The starting design is a 63-residue, three-helix minibinder directed at a glycolipid transfer protein domain-containing protein from Ascidiacea, the sea squirts. All structures and binding outcomes described here come from computation rather than measurement.

Target sequence: MDRYLSAWDELIRFLNSMGKAFTFVSSDVVEKVGILREFRKSSNSEHYETVEKMIKFEKENNLINRQQAPSKTVTAYGSRTLLRLHRALKFLLILIGKLAHNEDEGKVSLMGYNAYHSSPMSKYHPWIVQKAVGLAVYMLPDRSTFIKKMCQDLTEQQIADTMGVCSESMDAVYEFTNALYSKYDVMEIP

Starting design: MSEEDEEEYEEEFDKLIKKIKKKPSKKLLSKFAKMVKKLSDEDEDIDDFVSGLIELLYYLLKK

The binder's first two helices lie along the target helix that runs from Trp127 to Met139, with binder Asp14 forming a salt bridge to Lys131. The third helix sets Phe49, Leu53 and Leu56 against a largely nonpolar surface around target Phe24, and its Asp45 pairs with target Arg84.

Predicted binding under the first change, E10A, is essentially preserved. In the binder's first helix, Glu10 rests against target Trp127 and Lys131, whereas alanine reaches only Trp127. The contact with Lys131 thus seems dispensable, but nothing is gained and Glu10 stays.

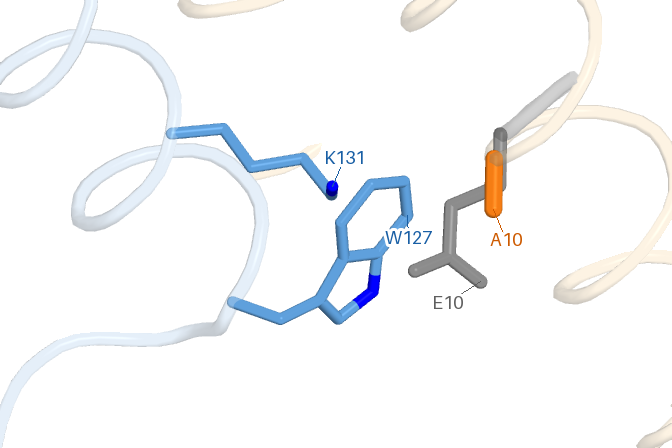
E10A beside target Trp127 and Lys131, with the old side chain in gray, the new one in orange and target residues in blue. In every panel, a dashed line is a polar contact in that particular model; the discussion ignores those that don't recur across predictions.

The predicted affinity conferred by F49N trails far behind that of the starting design. Phe49, in the third helix, nestles among target Phe24, Met121, His125, Val129 and Val133. With asparagine, no reliable bound arrangement emerges. A small polar amide is probably a poor substitute for an aromatic ring in so hydrophobic a pocket.

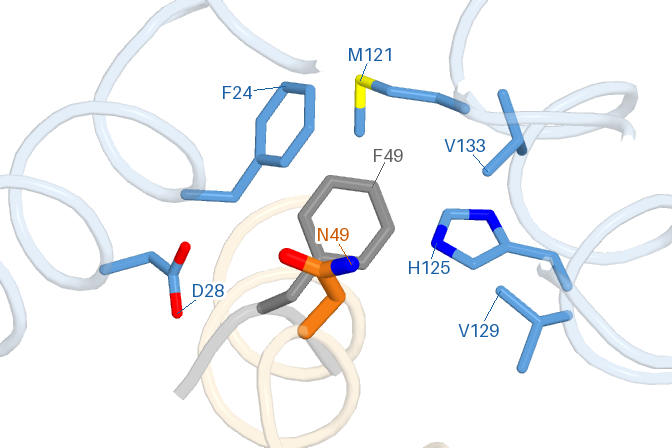
F49N among target Phe24, Asp28, Met121, His125, Val129 and Val133.

L57F probably brings a large loss in affinity. Leu57, farther along the third helix, touches target Leu135 and Ala136. Phenylalanine keeps both and adds Met139, while binder Asp45 loses its backbone hydrogen bond to target Lys32. The rigid ring may fit poorly despite its longer reach.

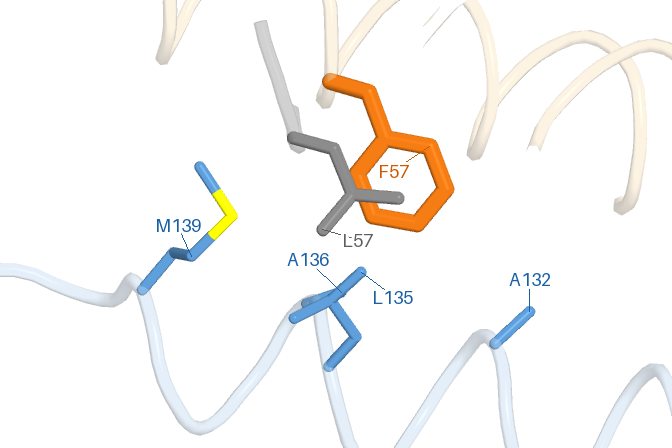
L57F near target Ala132, Leu135, Ala136 and Met139.

What L56Y does to predicted binding is improve it. Leu56 meets target Ala21 and Phe24, and tyrosine extends this contact to Ala136, plausibly filling the space between two target helices more completely. Elsewhere, binder Tyr9 gains target Ile128 and binder Ile46 gains His125, while Phe13 leaves Trp127, Leu57 leaves Ala136, and the Asp45 backbone bond to Lys32 disappears. This mutant becomes the best design so far.

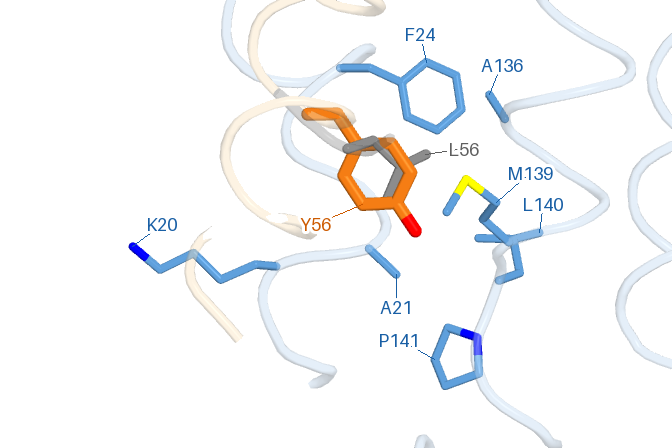
L56Y with target Lys20, Ala21, Phe24, Ala136, Met139, Leu140 and Pro141.

If L57F is made alongside Tyr56, the binder is expected to bind worse than the best design so far. Leucine here touches only target Leu135, and phenylalanine adds Ala136. Binder Phe13 returns to Trp127, but the new contacts of Tyr9 and Ile46 vanish, suggesting that the ring slightly disturbs how the whole binder sits. Leu57 is kept.

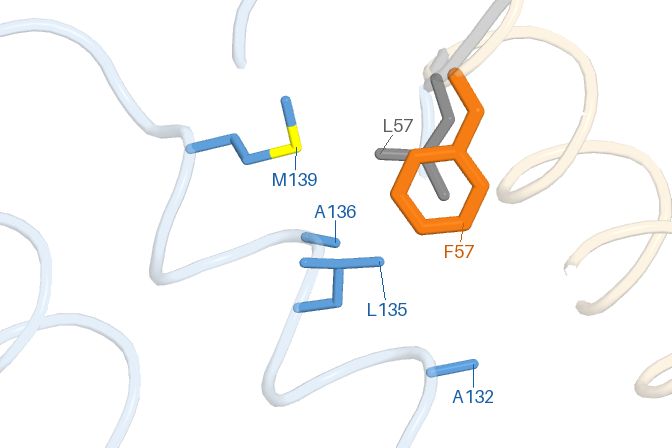
L57F in the Tyr56 design, near target Ala132, Leu135, Ala136 and Met139.

Modelled binding under G52H is improved. Gly52, in the third helix, only grazes target Phe24 and Ser27. Histidine lies against Ser27, Asp28 and Glu31 and hydrogen-bonds to Glu31, while binder Val50 picks up Val129. A ring that can donate a hydrogen bond appears to suit this acidic patch, and replacing glycine may also steady the helix. The best design so far now carries both His52 and Tyr56.

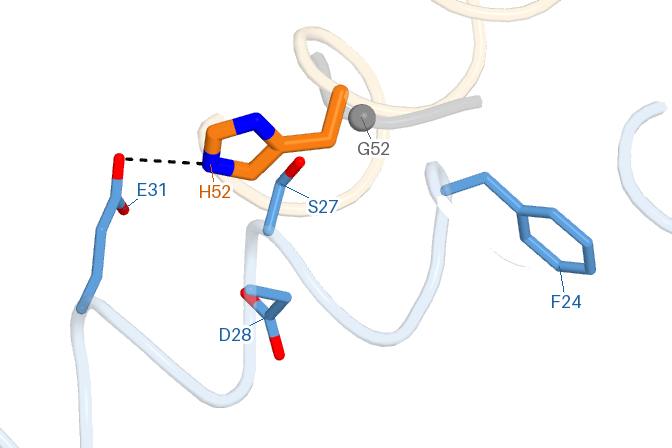
G52H facing target Phe24, Ser27, Asp28 and Glu31.

The computed affinity conferred by L29F falls far below that of the best design so far. Leu29, in the second helix, has no persistent target contact. Phenylalanine reaches target Met139, but binder Tyr9, Val50 and Leu53 lose Ile128, Val129 and Ala136, respectively. The extra bulk may unsettle the packing of the binder's helices.

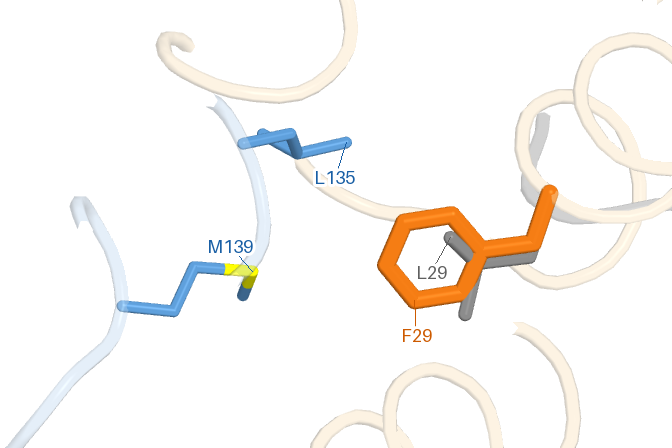
L29F near target Leu135 and Met139.

For I20V, the likely result is a large drop in affinity. Ile20, in the first helix, sits against target Leu135, whereas the shorter valine merely brushes Tyr138. The binder shifts, bringing its Pro24 and Leu28 onto Leu135 and Lys23 onto Met139, while Tyr9 and Phe13 leave Ile128 and Glu6 loses a hydrogen bond to Trp127. Isoleucine's extra carbon seems to help hold the helix in register.

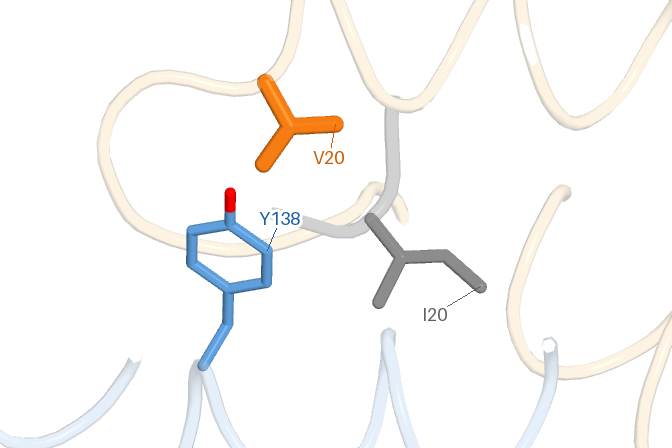
I20V near target Tyr138, with the old binder superimposed on the new pose.

K22A sharply reduces predicted binding. Neither lysine nor alanine at this first-helix position makes lasting contact with the target, and the only difference elsewhere is that binder Phe13 regains Trp127. The contacts do not explain the loss.

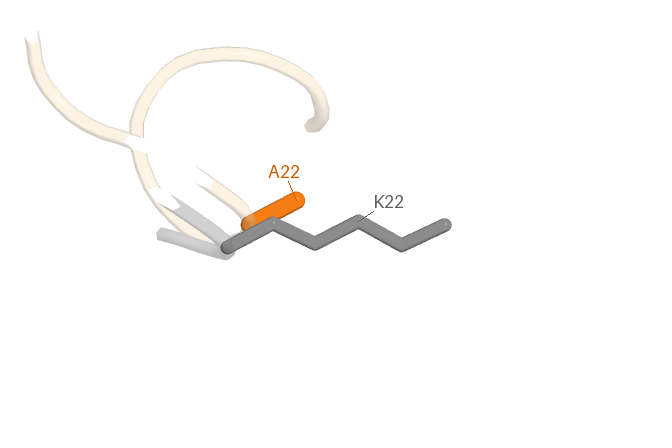
K22A, with no target residue close enough to be drawn.

If L57F is made with both His52 and Tyr56 present, the binder should bind much worse. Phenylalanine again adds target Ala136 to leucine's contact with Leu135, but binder Leu53 loses Ala136 and Tyr9 loses Ile128. The ring appears to compete with a neighbor for the same surface, and it has now fared badly in three backgrounds.

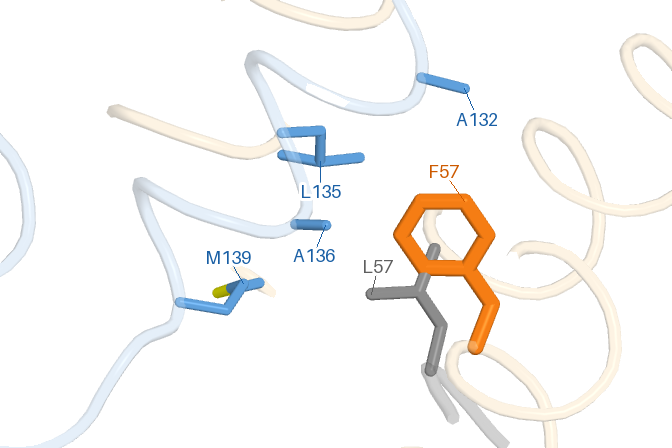
L57F in the His52 and Tyr56 design, near target Ala132, Leu135, Ala136 and Met139.

Binding under D48S is predicted to be about the same. Asp48, in the third helix, places its negative charge near target Glu31. Serine removes that repulsion and hydrogen-bonds to Asp28 and Glu31. The chemistry looks better matched, but water may compete for these polar groups and leave little net benefit. Asp48 stays.

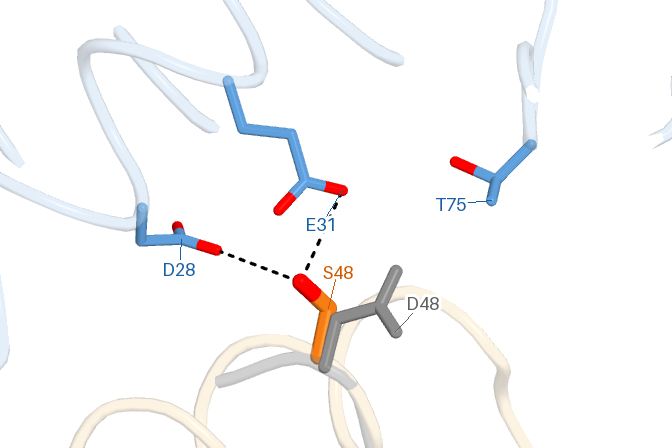
D48S beside target Asp28, Glu31 and Thr75.

The expected affinity conferred by L57V trails that of the best design so far by a wide margin. Valine gives up leucine's contact with target Leu135 and only skims Ala136 and Met139. Binder Tyr9, Val50 and Leu53 also lose contacts, although Phe13 gains Trp127 and Val36 gains Ala132. Since both larger and smaller replacements do poorly, the site seems to need leucine's particular shape.

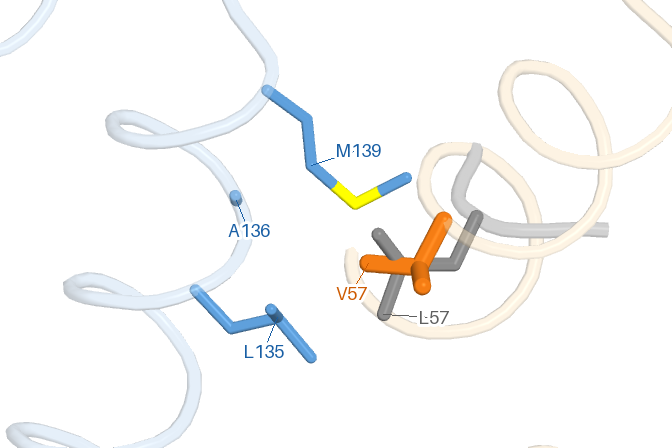
L57V near target Leu135, Ala136 and Met139.

D45G probably costs a great deal of affinity. Asp45, early in the third helix, forms salt bridges with target Lys32 and Arg84, despite lying near the like-charged Asp28. Glycine offers only a backbone hydrogen bond to Arg84, and binder Tyr9 and Leu53 each lose a contact. The salt bridges likely outweigh the repulsion, and glycine may also loosen the helix.

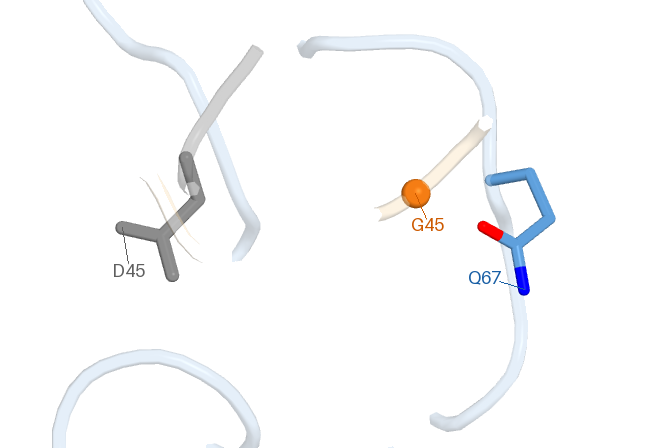
D45G with target Gln67, the old binder superimposed on the new pose.

What E44M does to modelled binding is reduce it greatly. Glu44, also early in the third helix, makes only glancing contact with target Thr75, yet methionine leaves the binder without a dependable placement. So slight a contact cannot account for this, though the charge may matter to the binder's own structure.

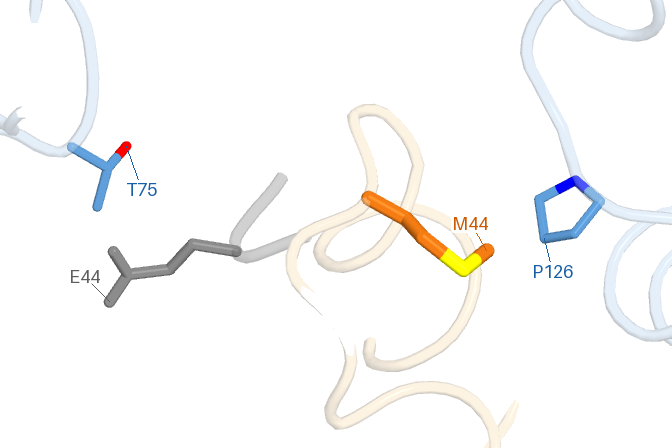
E44M near target Thr75 and Pro126, with the mutant superimposed on the earlier design's pose.

If F32Y is made, the binder is predicted to bind far worse. Phe32, in the second helix, lies against target Ala132 and Leu135. Tyrosine keeps both and hydrogen-bonds to the Ala132 backbone, but binder Leu53 loses target Phe24. Accommodating a hydroxyl in this nonpolar site may cost more than the new bond returns.

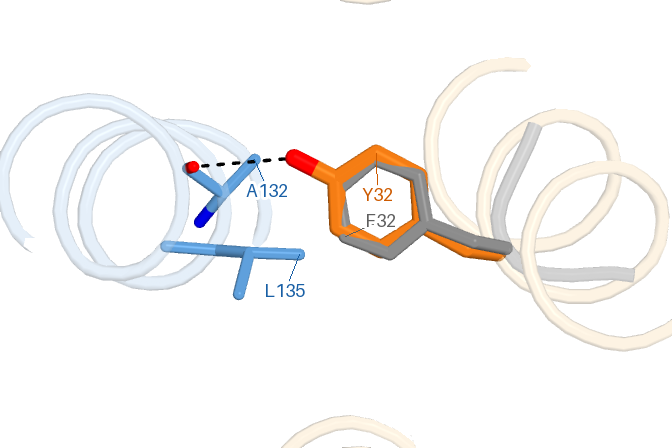
F32Y against target Ala132 and Leu135.

The best design overall therefore carries L56Y and G52H. Its interface is modelled with confidence, and its predicted binding is far better than that of the starting design.

Final design: MSEEDEEEYEEEFDKLIKKIKKKPSKKLLSKFAKMVKKLSDEDEDIDDFVSHLIEYLYYLLKK

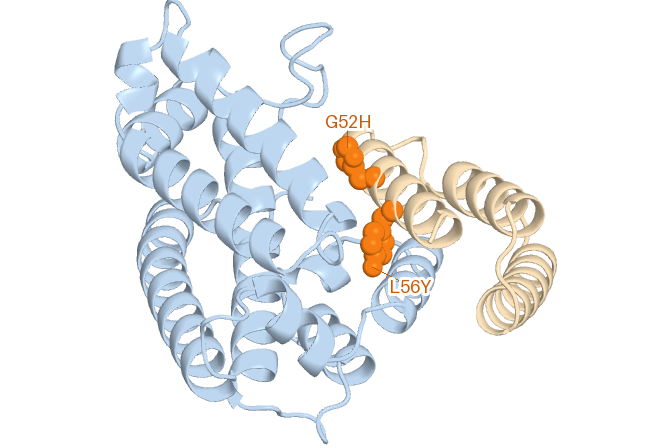
The final complex, with the target in pale blue, the binder in pale orange and the side chains that differ from the start as orange spheres.

The predictions favor a binder whose third helix carries a closely fitted hydrophobic face: phenylalanine at 49 in the pocket by target Phe24, tyrosine at 56 spanning target Ala21, Phe24 and Ala136, and leucine at 57. The binder's Ile20 and Phe32 join Leu57 around target Leu135. On the polar side, they favor histidine at 52, bonding to target Glu31, and aspartate at 45, pairing with target Lys32 and Arg84. Binder positions 10 and 48 tolerate alanine and serine, respectively.

They disfavor added polar groups at 49 or 32, shorter side chains at 20 or 57, and aromatic bulk at 29 or 57, even where a new contact forms. They also favor keeping the binder's Lys22 and Glu44, although neither has an evident role at the interface.